Changing a nanobody against antibiotic biosynthesis monooxygenase

The nanobody covers a surface of antibiotic biosynthesis monooxygenase where strands, helices and a long loop meet, mixing hydrophobic side chains with arginines and exposed backbone. All structures and binding outcomes here are computed, and none is measured.

Target sequence: MITVSNRIPVHPDHSEAFEKRFQERLGLVDKMDGFIAYRLLRPTKEDQPYVVLTFWESEEKFRAWTSSDEFREQHKKERTLGPEAFTGPVQLEVHEIAQESGATLS

Starting nanobody: QVKLEESGGGLVQAGRSLRLSCAASEHLDDFLILGWFRQAPGKERESVAVIDDFLGIISYADSVKGRFTISRDNAKKTLYLQMNSLKPEDTAVYYCAASKEYSYSDLSWGQGTQVTVSS

Numbering runs sequentially along each chain rather than by an antibody scheme. Changes are always in the binder, and each candidate is compared with the parent, the best design up to that point.

The first candidate is D52Y+S59F, both in CDR2. Binder Asp52 only grazes target Val90, and binder Ser59 brushes Gly88, Pro89 and Val90. Predicted engagement of the target intensifies, and this becomes the parent. Tyr52 lies against Val90 and hydrogen bonds to its backbone, while Phe59 covers Gly88 and Pro89. The rings probably bury loop surface that the short side chains could hardly reach, though their contributions cannot be separated.

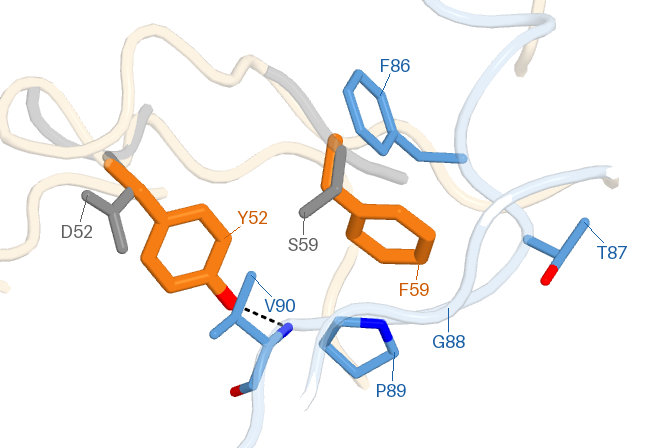
D52Y+S59F beside target Gly88, Pro89 and Val90, with old side chains gray, new ones orange and target residues blue. Each close-up shows one of several predicted models, with close polar atoms joined by dashes; the text goes by what most predictions agree on, which may be fewer bonds.

Next is Y52S+L55N. Binder Tyr52 holds target Val90, and binder Leu55 sits among Asn6, Ile8, Phe22 and Val90. The pair appears to compromise predicted binding severely, and the parent stays. Ser52 touches Val90 without the hydrogen bond. Asn55 bonds to target Asn6 but leaves Ile8 and Phe22, and its new polar contacts seem poor compensation in such a greasy pocket.

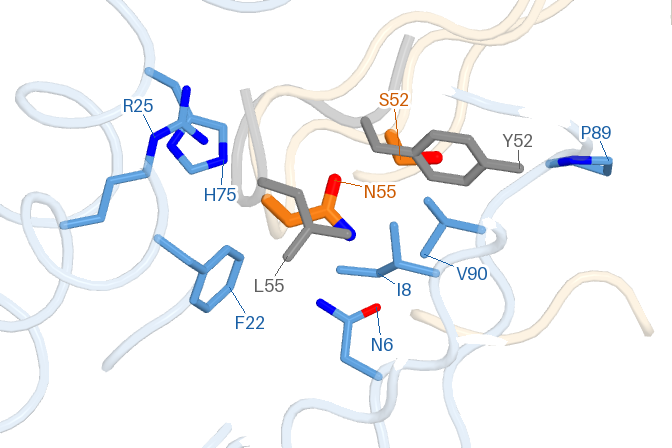
Y52S+L55N with target Asn6, Ile8, Phe22 and Val90.

I51V+Y102G alters CDR2 and CDR3. Binder Ile51 has no lasting target contact, whereas binder Tyr102 lies across Val4, Asn6, Phe62, Leu92 and Val94 and hydrogen bonds to Asn6. The computed verdict is beneficial, and both changes carry forward. Val51 just reaches target Arg79, and Gly102 skims Leu92. Elsewhere, binder Gly56 gains a backbone hydrogen bond with Thr80, Tyr52 meets Pro89, and Asp29 settles against His75. Removing a bulky ring may let the loops seat differently, but the local contacts do not explain the gain.

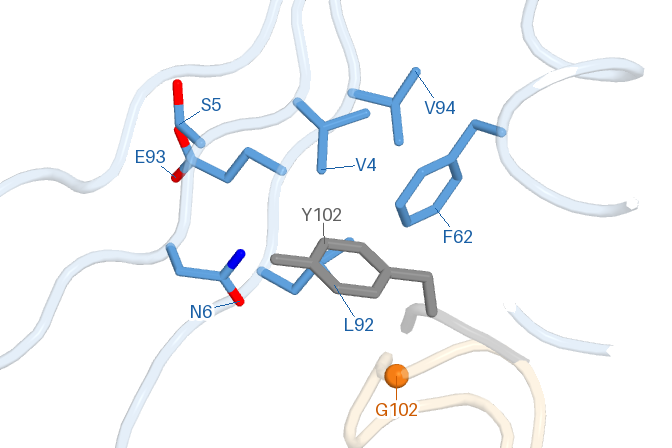
Y102G with target Val4, Asn6, Phe62, Leu92 and Val94.

In Y52F+G56D, binder Tyr52 starts against target Pro89 and Val90, and binder Gly56 is bonded through its backbone to Thr80. Following these changes, predicted binding is sharply reduced. Phe52 keeps Val90 but has no hydroxyl for the hydrogen bond. The backbone of Asp56 bonds to target Arg21 instead of Thr80, and binder Asp53 loses its salt bridge with Arg79. Either the missing hydroxyl or crowding at position 56 could be responsible.

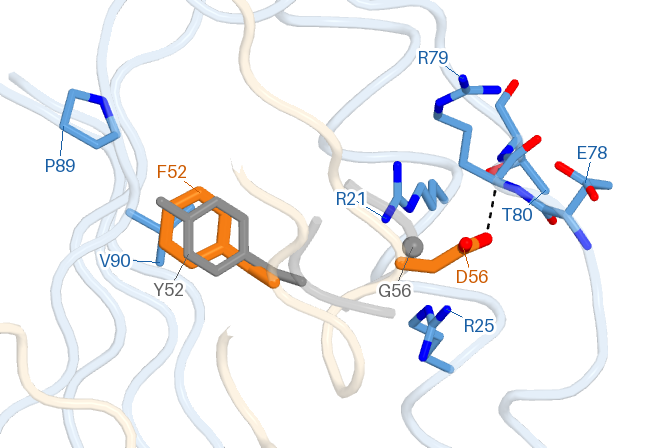
Y52F+G56D with target Arg21, Thr80, Pro89 and Val90.

D29L+Y52L replaces binder Asp29 in CDR1, which hydrogen bonds to target His75, and Tyr52, which covers Pro89 and Val90. Against the parent, the result is predicted to be a far poorer binder. It has no reliable modelled placement, so new contacts cannot be read. Neither leucine can form a side-chain hydrogen bond, which may contribute.

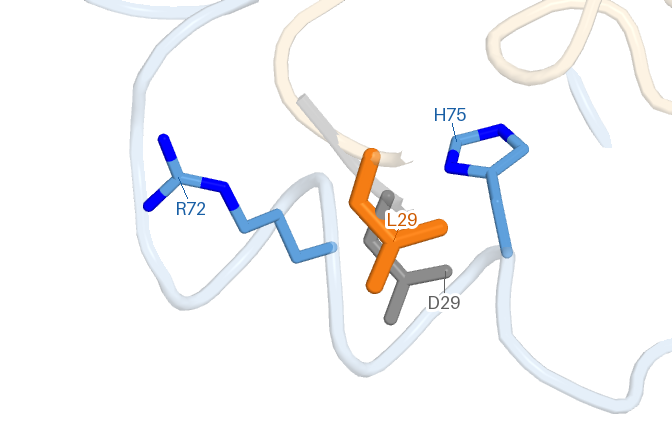
D29L with target Arg72 and His75.

D29L+F59M again replaces binder Asp29 at target His75, together with Phe59, which spans Thr87, Gly88 and Pro89. Predicted engagement wanes. Leu29 touches His75 and Lys76 without hydrogen bonding, and Met59 keeps Gly88 and Pro89 but misses Thr87. A flexible chain may cover this loop less well than a ring. The milder loss here also suggests that Y52L did much of the preceding candidate's damage.

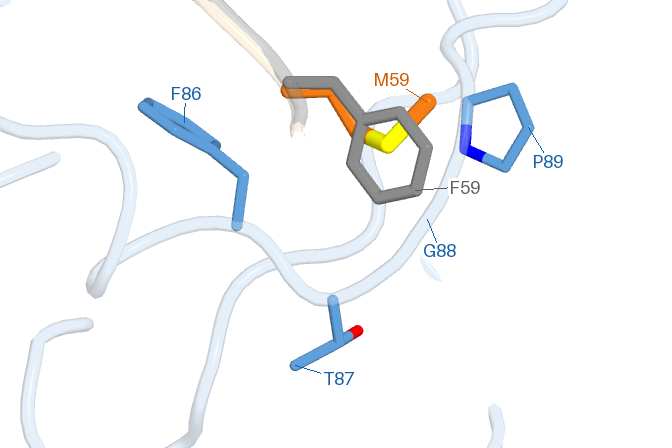
F59M with target Thr87, Gly88 and Pro89.

H27Y+Y52D changes binder His27, which makes no regular target contact, and returns Tyr52, on target Pro89 and Val90, to its starting identity. In the model, this appears to compromise binding badly. Tyr27 also stays clear of the target, while Asp52 touches Val90 but loses Pro89 and the hydrogen bond. Position 52 is therefore the likelier cause.

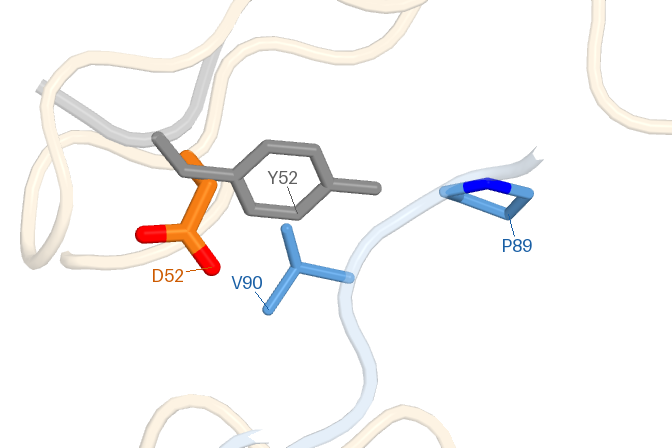
Y52D with target Pro89 and Val90.

L28A+I57L involves binder Leu28, without a persistent target contact, and Ile57, which nestles against Ile8, Phe86 and Val90. The computed verdict is strongly detrimental. The model cannot place this candidate with confidence, leaving the cause open. The pocket may need isoleucine's particular branching, or Leu28 may support the shape of CDR1.

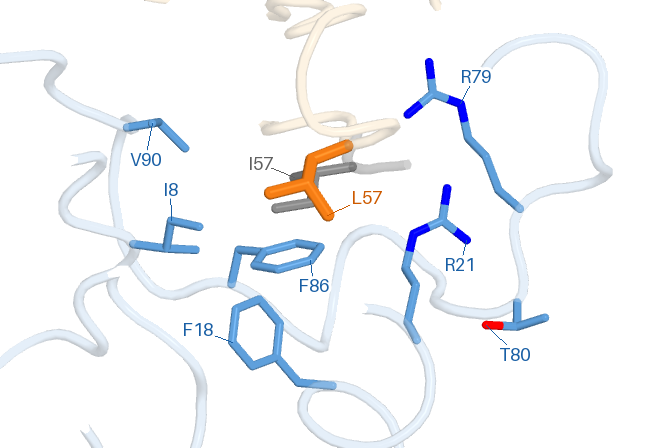
I57L with target Ile8, Phe86 and Val90.

L32T+G56T replaces binder Leu32, resting on target Thr66 and Phe71, and Gly56, beside Thr80. Predicted binding falls steeply. Thr32 has no stable contact, and Thr56 still bonds to Thr80 but loses the backbone-to-backbone pairing. Binder Tyr52 trades Pro89 for Asn6 and Leu92, and the salt bridge from binder Asp30 to Arg72 disappears. A shorter side chain at 32 and a bulkier one at 56 plausibly shift the whole fit.

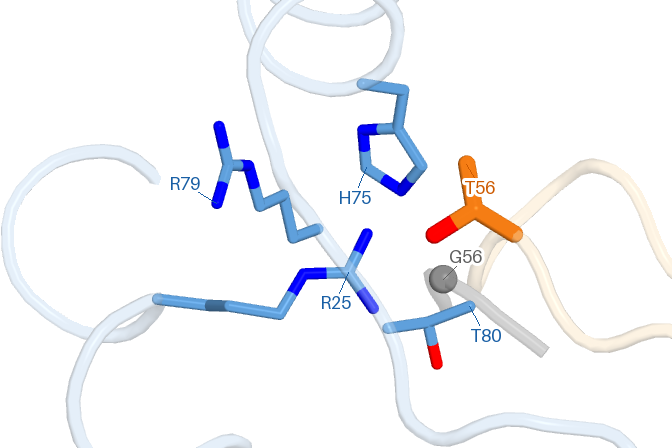
G56T with target Arg25, His75, Arg79 and Thr80.

D30Y+I58P changes binder Asp30, salt-bridged to target Arg72, and Ile58, which leans on Arg79. This is expected to leave a much poorer binder than the parent. Tyr30 lies against Ser67 and Arg72 without the charge pairing, and Pro58 only brushes Pro83. Binder Tyr52 also loses its hydrogen bond to Val90, so proline may be distorting CDR2.

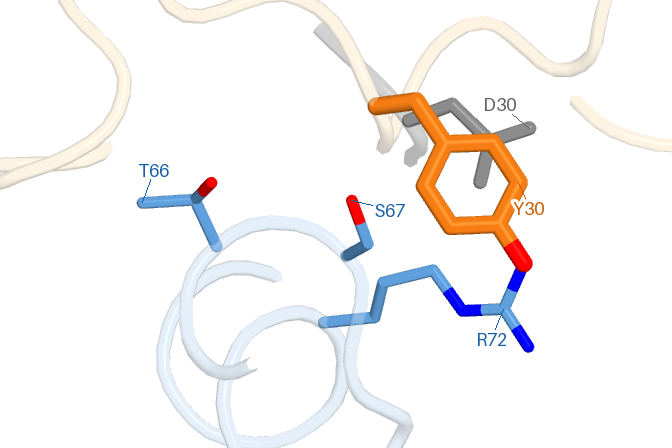
D30Y with target Thr66, Ser67 and Arg72.

D29G+F54T replaces binder Asp29, at target His75, and Phe54, which contacts Asn6 and Phe71 and bonds through its backbone to Arg25. Modelled engagement weakens. Gly29 retains only a backbone bond to His75. Thr54 touches Phe71 and His75 and makes a backbone bond to Gln74, but leaves Asn6 and Arg25. Threonine may be too short to bridge strand and helix, though trimming Asp29 could also count.

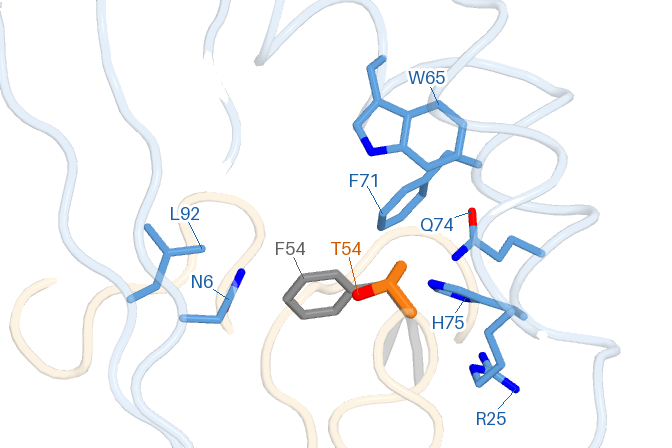
F54T with target Asn6, Arg25, Phe71, Gln74 and His75.

F54H+S103Y changes binder Phe54, between target Asn6 and Phe71, and Ser103 in CDR3, which has no sustained contact. The pair appears to boost predicted binding and becomes the parent. His54 keeps Phe71, hydrogen bonds to Asn6, and makes backbone bonds to Arg25 and His75. Tyr103 bonds to Arg63 and rests on Leu92. Both polar rings seem suited to mixed surroundings, together outweighing the loss of binder Asp53's salt bridge with Arg79.

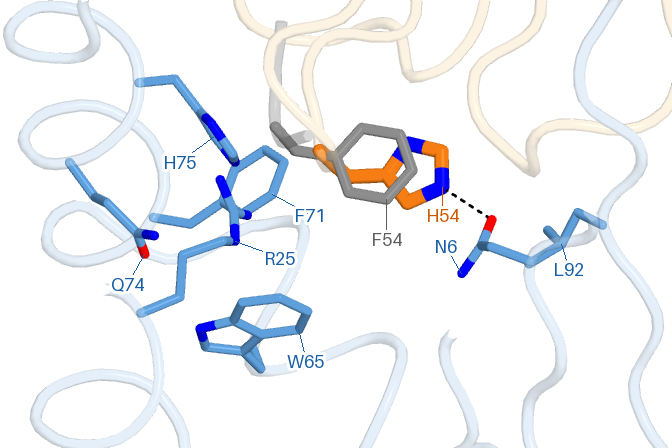
F54H with target Asn6, Arg25, Phe71 and His75.

F59L+E101R replaces binder Phe59, over target Thr87 to Pro89, and Glu101, which lies against Arg63 and bonds to it through the backbone. The predicted effect is heavily detrimental. Leu59 touches Phe86, Gly88 and Pro89 but, like methionine, misses Thr87. Arg101 forms a salt bridge with target Glu59 yet sits close to the positive Arg63. Repulsion may offset that bridge, and binder Lys65 and Tyr104 also lose hydrogen bonds to the target's loop.

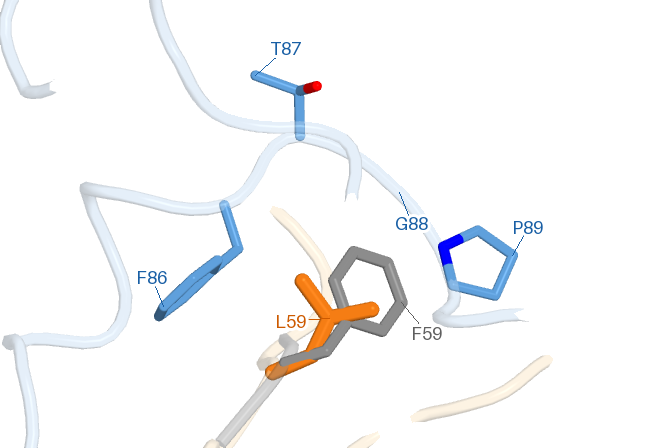
F59L with target Phe86, Thr87, Gly88 and Pro89.

In L32S+Y103R, binder Leu32 starts on target Thr66 and Phe71, and Tyr103 on Arg63 and Leu92. Following these changes, computed binding is reduced. Ser32 hardly reaches Phe71, echoing the contact lost with threonine. Arg103 pairs with target Glu59 and touches Val94 but gives up both of the tyrosine's partners. The salt bridge apparently cannot repay the combined losses.

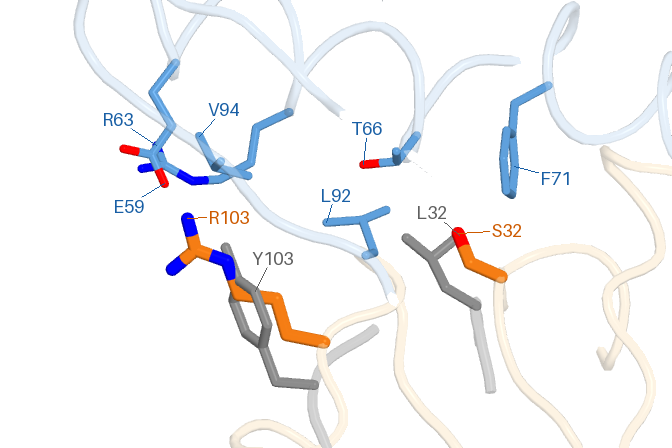
L32S+Y103R with target Glu59, Arg63, Phe71, Leu92 and Val94.

Y52L+E101A replaces binder Tyr52, on target Pro89 and Val90, and Glu101, against Arg63. The candidate is predicted to bind far more poorly than the parent. As with the earlier Leu52 candidate, no trustworthy placement emerges. That recurrence points toward position 52, although losing the acid beside Arg63 may add to the cost.

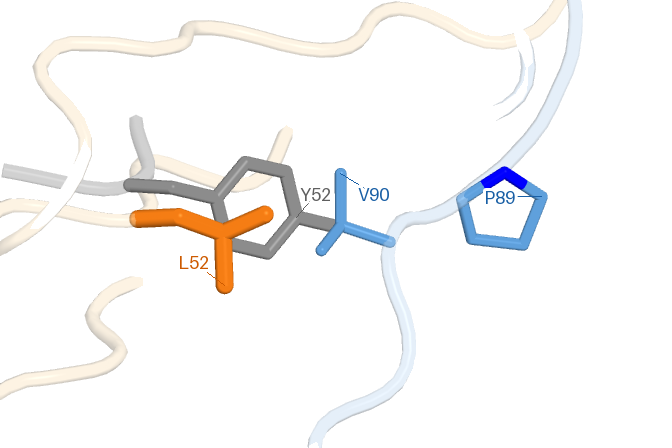
Y52L with target Pro89 and Val90.

I57E+Y104E changes binder Ile57, among target Ile8, Phe86 and Val90, and Tyr104, which touches Gln91 and bonds to the Val90 backbone. Predicted engagement drops markedly. Glu57 keeps Phe86 and reaches Arg21, Thr80 and Leu81, forming a salt bridge with the arginine, but abandons Ile8 and Val90. Glu104 merely grazes Pro89 and Val90. The acids probably fit this largely nonpolar surface worse than the residues they replace.

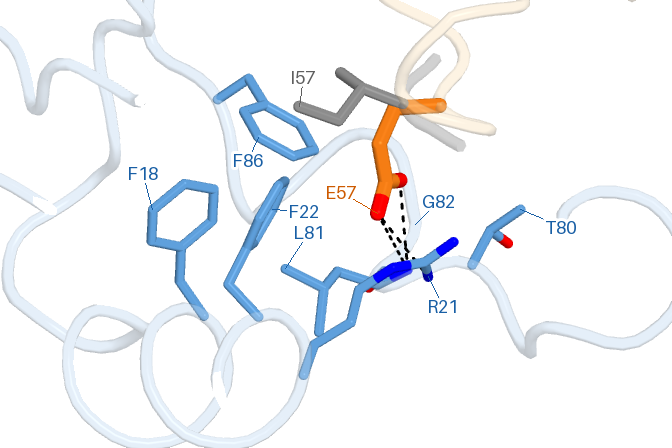
I57E with target Arg21, Thr80, Leu81 and Phe86.

The best design overall is the F54H+S103Y candidate, which carries I51V+D52Y+F54H+S59F+Y102G+S103Y. It is predicted to bind far better than the start, with a confidently modelled interface.

Final nanobody: QVKLEESGGGLVQAGRSLRLSCAASEHLDDFLILGWFRQAPGKERESVAVVYDHLGIIFYADSVKGRFTISRDNAKKTLYLQMNSLKPEDTAVYYCAASKEGYYSDLSWGQGTQVTVSS

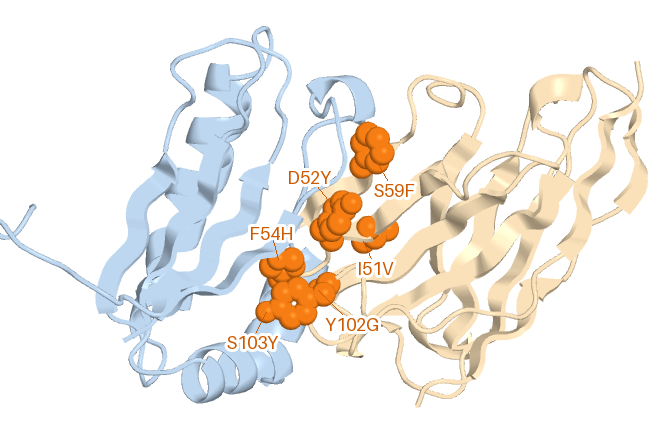
The final complex, with the target pale blue, the binder pale orange and side chains that differ from the start as orange spheres.

The predictions favor an interface centered on CDR2, with the caution that every change was tested in a pair. Tyrosine at binder position 52 has the most consistent support, covering target Pro89 and Val90 and bonding to the backbone there. Hydrophobic Leu55 and Ile57 fill the pocket around target Ile8, glycine suits position 56, and phenylalanine at 59 spans Thr87 to Pro89. Position 54 favors histidine, a polar ring reaching both Asn6 and Phe71.

Around that core, the predictions favor binder Leu32 against target Phe71, Asp29 and Asp30 near Arg72, Glu101 and Tyr103 beside Arg63, and Tyr104 along Val90 and Gln91, while position 102 can do without its ring. They disfavor replacing Tyr52, shrinking Leu32, adding a side chain at 56, putting proline at 58, placing polar groups in the hydrophobic pocket, and bringing positive charge near Arg63, even where a new salt bridge comes with it.